Q: The target is a peptidoglycan binding-like domain-containing protein from Tumebacillus.

Target sequence: MEAKMNINKAIHYLEAKGFLVKGYGYPESDHLHSAQSFADQYRVLQGDYDTGMISPLQLVEVAEKMMH

Starting nanobody sequence: QVQLVESGGALVQPGGSLRLSCAASGFLSNAVFVRWYRQAPGKEREWVAGMLLLFGLTSYEDSVKGRFTISRDDARNTVYLQMNSLKPEDTAVYYCNVLGRDEYWGQGTQVTVSS

A model of the two together, with the target as the first chain:
Amino acid sequence: MEAKMNINKAIHYLEAKGFLVKGYGYPESDHLHSAQSFADQYRVLQGDYDTGMISPLQLVEVAEKMMH
Amino acid sequence: QVQLVESGGALVQPGGSLRLSCAASGFLSNAVFVRWYRQAPGKEREWVAGMLLLFGLTSYEDSVKGRFTISRDDARNTVYLQMNSLKPEDTAVYYCNVLGRDEYWGQGTQVTVSS
Repeated sequence: MEAKMNINKAIHYLEAKGFLVKGYGYPESDHLHSAQSFADQYRVLQGDYDTGMISPLQLVEVAEKMMH
Repeated sequence: QVQLVESGGALVQPGGSLRLSCAASGFLSNAVFVRWYRQAPGKEREWVAGMLLLFGLTSYEDSVKGRFTISRDDARNTVYLQMNSLKPEDTAVYYCNVLGRDEYWGQGTQVTVSS
């Protein structure tokens, strides 16, 4: 059984590729630096490029596709 | 290896339209992002439009929003940038960029908007 990349690894992978990953809707209010891996939605940014809101599963799929 | 070839750049009058094409060998199977950038003389290259291929999500730089449309034709392995209501400020070399496991750039195509 193939293991999918967990959300923390996906975030780290995308950041290593030069993206900024912003999370939204996690348990503490939308405060800066908290538990990003528990966010409900994400944006992936690079310069002015912006994916718009994507789900945690979509974020993982993006990272997985880029890695393979 | 992926090769990108842009075409469609031309001289047009303000208010005109152009469609740029970016044809690629095999890029749709390995690509995650397809993006258009442009570079005017003496300026840095800037992002114009992009598509996250996995989900068909499009996004645009503010100055082109509503005038430019990125699209794809999977059967032709080609991505398009439809540019409407062109302004002199849109004059630049336009580059296609594909990013997945690796990053590829085309050679660029010149768009000139002049009265």

A: All the structures and effects that follow are computed predictions, and none has been checked by experiment.

Q: With residues numbered sequentially along each chain, true or false: R35K in CDR1 makes the nanobody a weaker binder.

A: False; its predicted binding barely shifts. Arginine hydrogen-bonds to target Q46 and rests against target Y49, whereas lysine keeps only the hydrogen bond. New contacts may compensate: binder L52 forms a backbone hydrogen bond with target Y49, and binder S59 settles against target Y49 and D50. The starting design remains the template, the best design so far, on which each mutant is built.

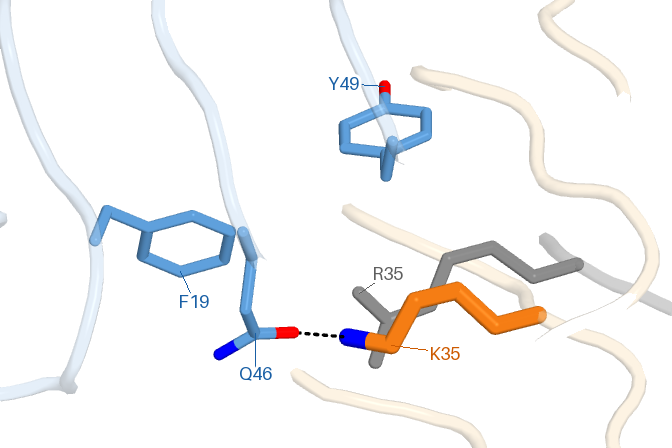
R35K near target F19, Q46 and Y49, with the old side chain gray, the new one orange and target residues blue. Dashes in these pictures mark polar contacts in a single prediction; a bond that most other predictions lack is treated as absent in the text.

Q: Explain what A31F in CDR1 does to binding.

A: It enhances predicted binding, and this mutant becomes the template. Both alanine and phenylalanine only graze target K65, so the contacts do not explain the gain.

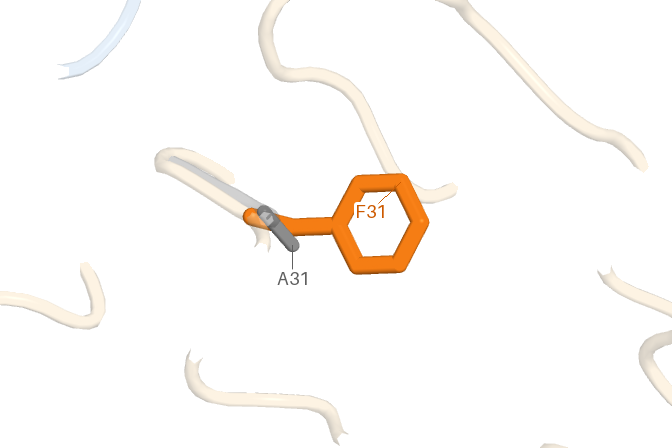
A31F, with no target residue close enough to be drawn.

Q: Briefly: S59L+L99Q and binding?

A: The pair greatly impairs predicted binding, leaving no reliable pose. In the template, S59 in CDR2 hydrogen-bonds to the backbone of target D50, and L99 in CDR3 lies against target F19 and M66. Leucine lacks serine's hydroxyl, and glutamine brings a polar amide to a greasy patch, so either replacement could be responsible.

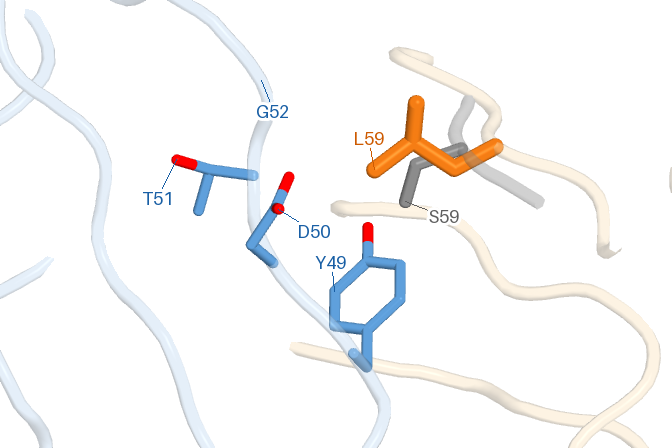
S59L near target Y49, D50, T51 and G52.

Q: Does L99M favour binding or disfavour it?

A: It favours binding in the prediction, and joins the template. Methionine preserves the contacts with target F19 and M66 and also reaches target K17. Its longer, flexible side chain probably follows this surface better while staying hydrophobic.

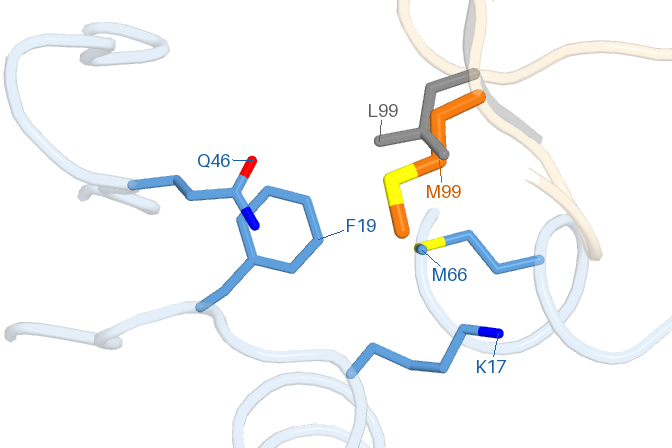
L99M near target K17, F19, Q46 and M66.

Q: Does L57K+T58P in CDR2 do anything to binding at all?

A: Yes, it is predicted to strengthen it, and both replacements are carried forward. Binder L57 only brushes target T51, M53 and I54, while lysine hydrogen-bonds to the T51 backbone and lies along I54, a plausible use of its charged tip and hydrocarbon stem. Neither residue at binder position 58 makes a lasting contact, though proline may stiffen the loop.

Elsewhere, framework W47 gains a backbone hydrogen bond to target D48, and contact with target V62 passes from binder L52 to F55. Framework E46 also ends up near target D48, a potentially repulsive pairing. Neither replacement can be credited alone.

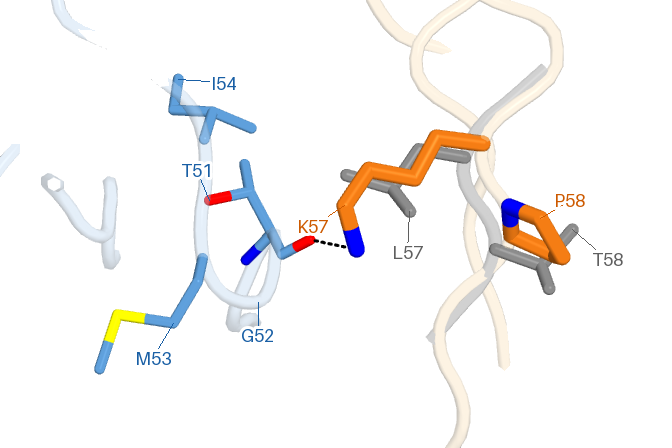
L57K+T58P near target T51, G52, M53 and I54.

Q: True or false: V32K+K57Q makes the nanobody a weaker binder.

A: True, it is predicted to be far weaker and cannot be placed with confidence. V32 in CDR1 nestles against target V62, K65 and M66, so lysine would bring a charge close to hydrophobic residues and another positive charge. Glutamine at binder position 57 may lose the hold on target T51 and I54. The two effects cannot be separated.

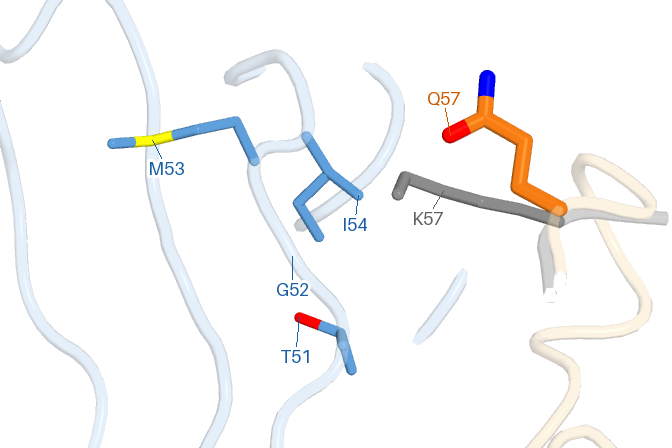
K57Q laid onto the template's pose, near target T51, G52, M53 and I54.

Q: Explain what L52Q+F55P in CDR2 does to binding.

A: It severely impairs modelled binding, and no dependable complex emerges. Binder L52 normally touches target T51, while binder F55 covers Q58, E61 and V62 on a target helix. Glutamine makes the first site polar, and proline removes the aromatic ring and constrains the backbone. Either could undo the fit.

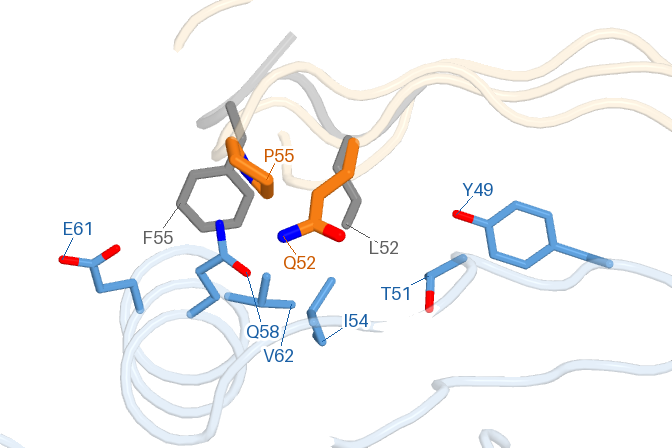
L52Q+F55P laid onto the template's pose, near target Y49, T51, I54, Q58, E61 and V62.

Q: Briefly: F33N in CDR1 and binding?

A: Predicted binding falls sharply, and the pose becomes uncertain. The phenylalanine sits among target F19, Y49, V62 and M66, an aromatic and hydrophobic cluster. Asparagine is probably too small and polar to fill that space.

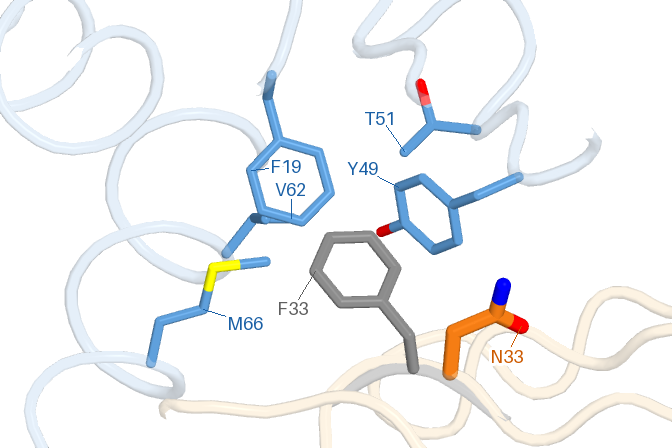
F33N near target F19, Y49, T51, V62 and M66.

Q: Does N30M in CDR1 favour binding or disfavour it?

A: Neither, it seems from the prediction, so the template keeps N30. Asparagine only skims target K65 and methionine finds no steady partner, suggesting that this side chain lies outside the working interface.

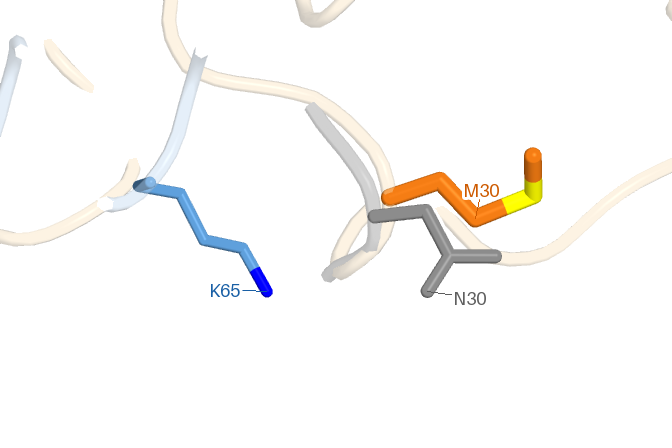
N30M near target K65.

Q: Does V32I do anything to binding at all?

A: Yes, it greatly weakens predicted binding. Isoleucine still meets target K65 and M66 but loses valine's contact with target V62, and binder M99 comes away from target K17 and M66. The site appears so snug that one extra carbon disturbs the neighbouring packing.

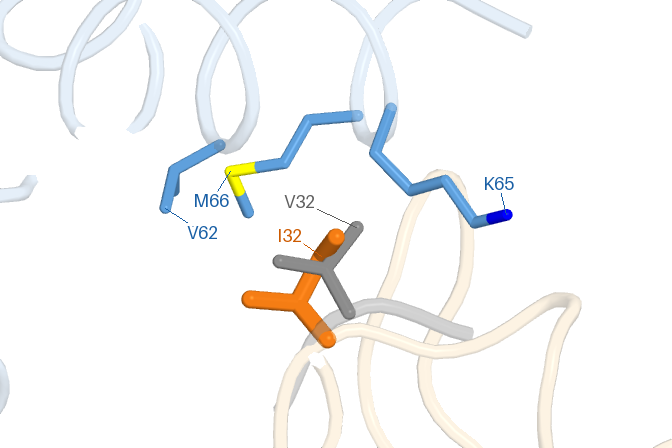
V32I near target V62, K65 and M66.

Q: True or false: S29T+F33M in CDR1 makes the nanobody a weaker binder.

A: True, it is computed to be much weaker, with no trustworthy pose. Binder S29 has a backbone hydrogen bond to target K65, which threonine could in principle keep. Methionine is hydrophobic but lacks the flat ring that binder F33 sets against target F19 and Y49. That makes F33M the likelier cause, though this mutant does not isolate it.

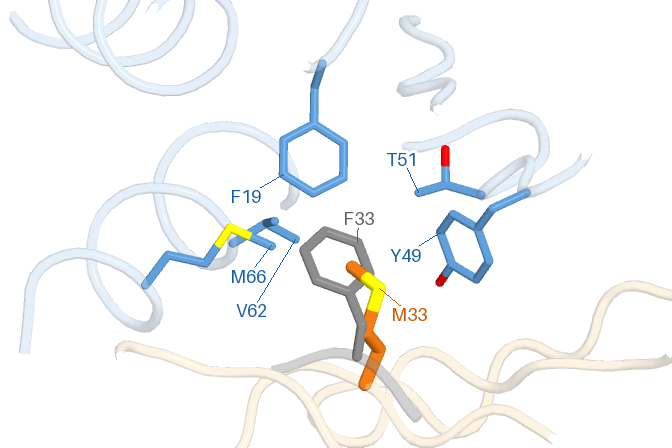
F33M near target F19, Y49, T51, V62 and M66.

Q: Explain what L52K does to binding.

A: It impairs predicted binding heavily, and the nanobody has no clear placement. Leucine rests on target T51, and a longer, charged side chain may be hard to accommodate there. The result hints that L52Q could also have contributed to the earlier loss.

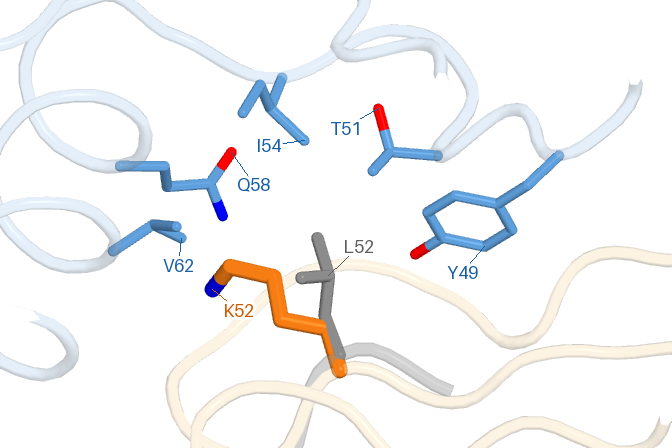
L52K laid onto the template's pose, near target Y49, T51, I54, Q58 and V62.

Q: Briefly: R35I and binding?

A: It is expected to impair it greatly. Isoleucine still touches target Y49 but cannot make arginine's hydrogen bond to target Q46. Binder W47 also loses its backbone bond to target D48, and binder M99 loses target K17. Binder F33, L52 and R101 gain contacts with target T51, V62 and H68, respectively, and binder E46 is no longer beside target D48, but these changes apparently cannot make up the loss.

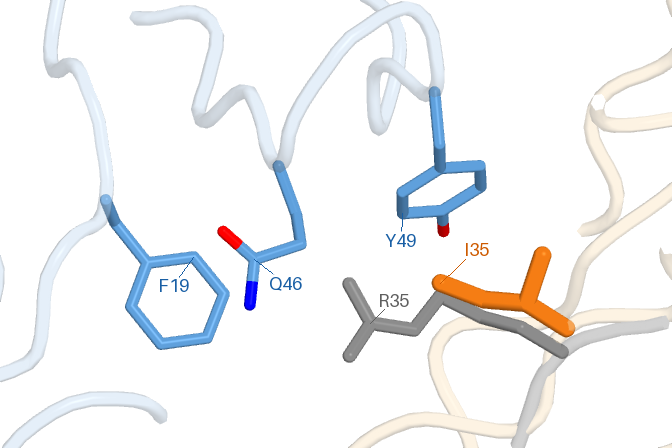
R35I near target F19, Q46 and Y49.

Q: Does S59D favour binding or disfavour it?

A: It strongly disfavours it in the model, which gives no convincing pose. Serine hydrogen-bonds to the backbone of target D50 and touches target T51. Aspartate removes the hydroxyl and puts a negative charge near target D48 and D50, so repulsion is a likely contributor.

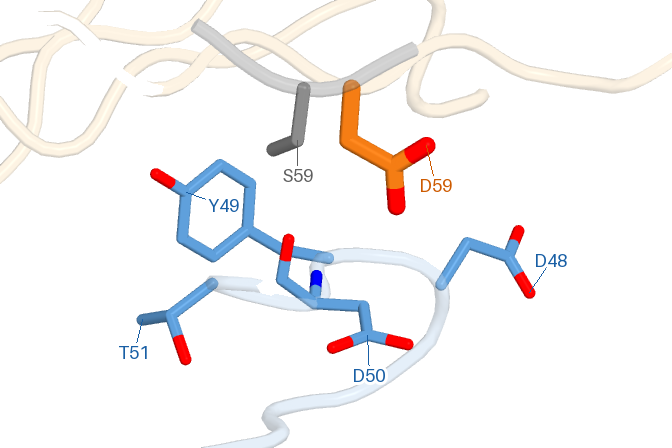
S59D near target D48, Y49, D50 and T51.

Q: On the current template, does R35K do anything to binding at all?

A: Yes, here it weakens predicted binding, so arginine stays. Lysine retains the contacts with target Q46 and Y49, but two hydrogen bonds disappear elsewhere: binder W47 to target D48, and binder K57 to target T51. That seems to outweigh new packing of binder L52 on target V62 and binder K57 on target G52, along with the separation of binder E46 from target D48. A replacement that is neutral on one template can be costly on another.

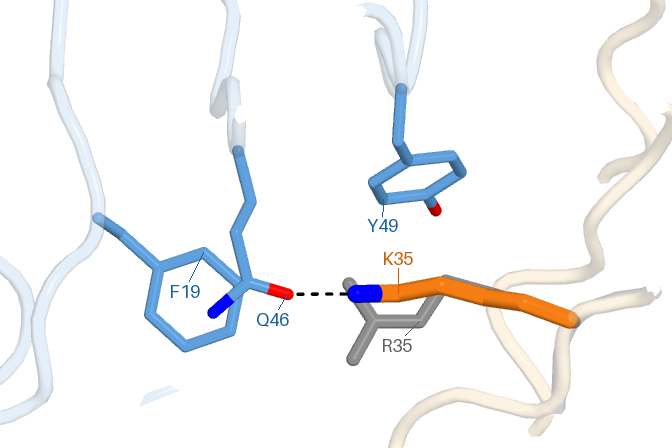
R35K on the current template, near target F19, Q46 and Y49.

Q: True or false: F33L+L54V makes the nanobody a weaker binder.

A: True, predicted binding is far weaker and the pose is unresolved. Leucine takes the aromatic ring out of the target's hydrophobic cluster, while valine shortens the CDR2 side chain that spans target E61, V62 and K65. Both remain hydrophobic, suggesting that size and shape matter at one or both sites.

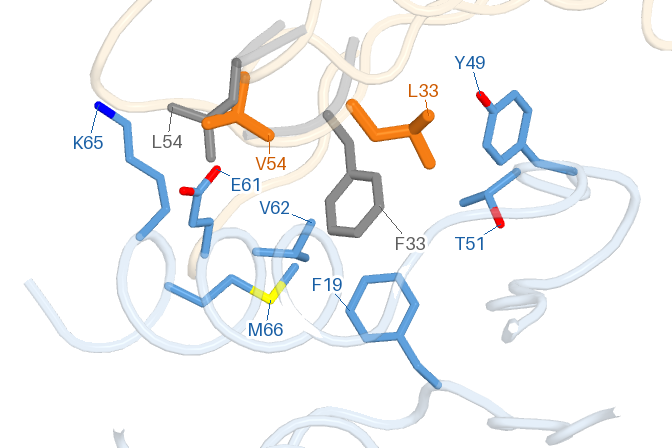
F33L+L54V near target F19, Y49, T51, E61, V62, K65 and M66.

Q: Which design is best overall?

A: It is A31F+L57K+T58P+L99M, with a confidently modelled interface and far better predicted binding than the starting nanobody.

Its sequence: QVQLVESGGALVQPGGSLRLSCAASGFLSNFVFVRWYRQAPGKEREWVAGMLLLFGKPSYEDSVKGRFTISRDDARNTVYLQMNSLKPEDTAVYYCNVMGRDEYWGQGTQVTVSS

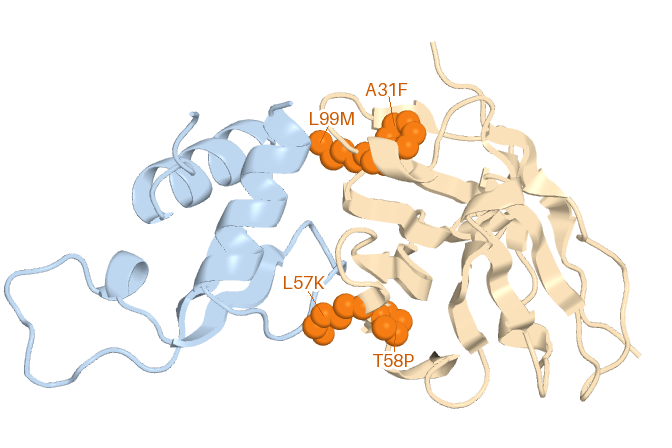
The whole final complex, with the target pale blue, the binder pale orange and the side chains that differ from the start as orange spheres.

Q: What does this target want from a binder?

A: The predictions favour closely fitted hydrophobic side chains over target F19, Y49, V62 and M66. On the binder, that means aromatic F33, compact V32 and flexible M99, with L52 against target T51 and L54 and F55 along the target helix. The evidence for those last two comes only from contacts and paired replacements.

Around this patch they favour hydrogen bonds: binder R35 to target Q46, binder S59 and K57 to the target backbone at D50 and T51, and backbone bonds linking binder S29 and W47 to target K65 and D48. Binder K57 is favoured together with P58, and F31 helps for no evident reason.

They argue against removing the ring at binder position 33, enlarging 32, putting a positive charge at 52 or replacing arginine at 35, and against an acidic side chain at 59, beside the target's acidic loop.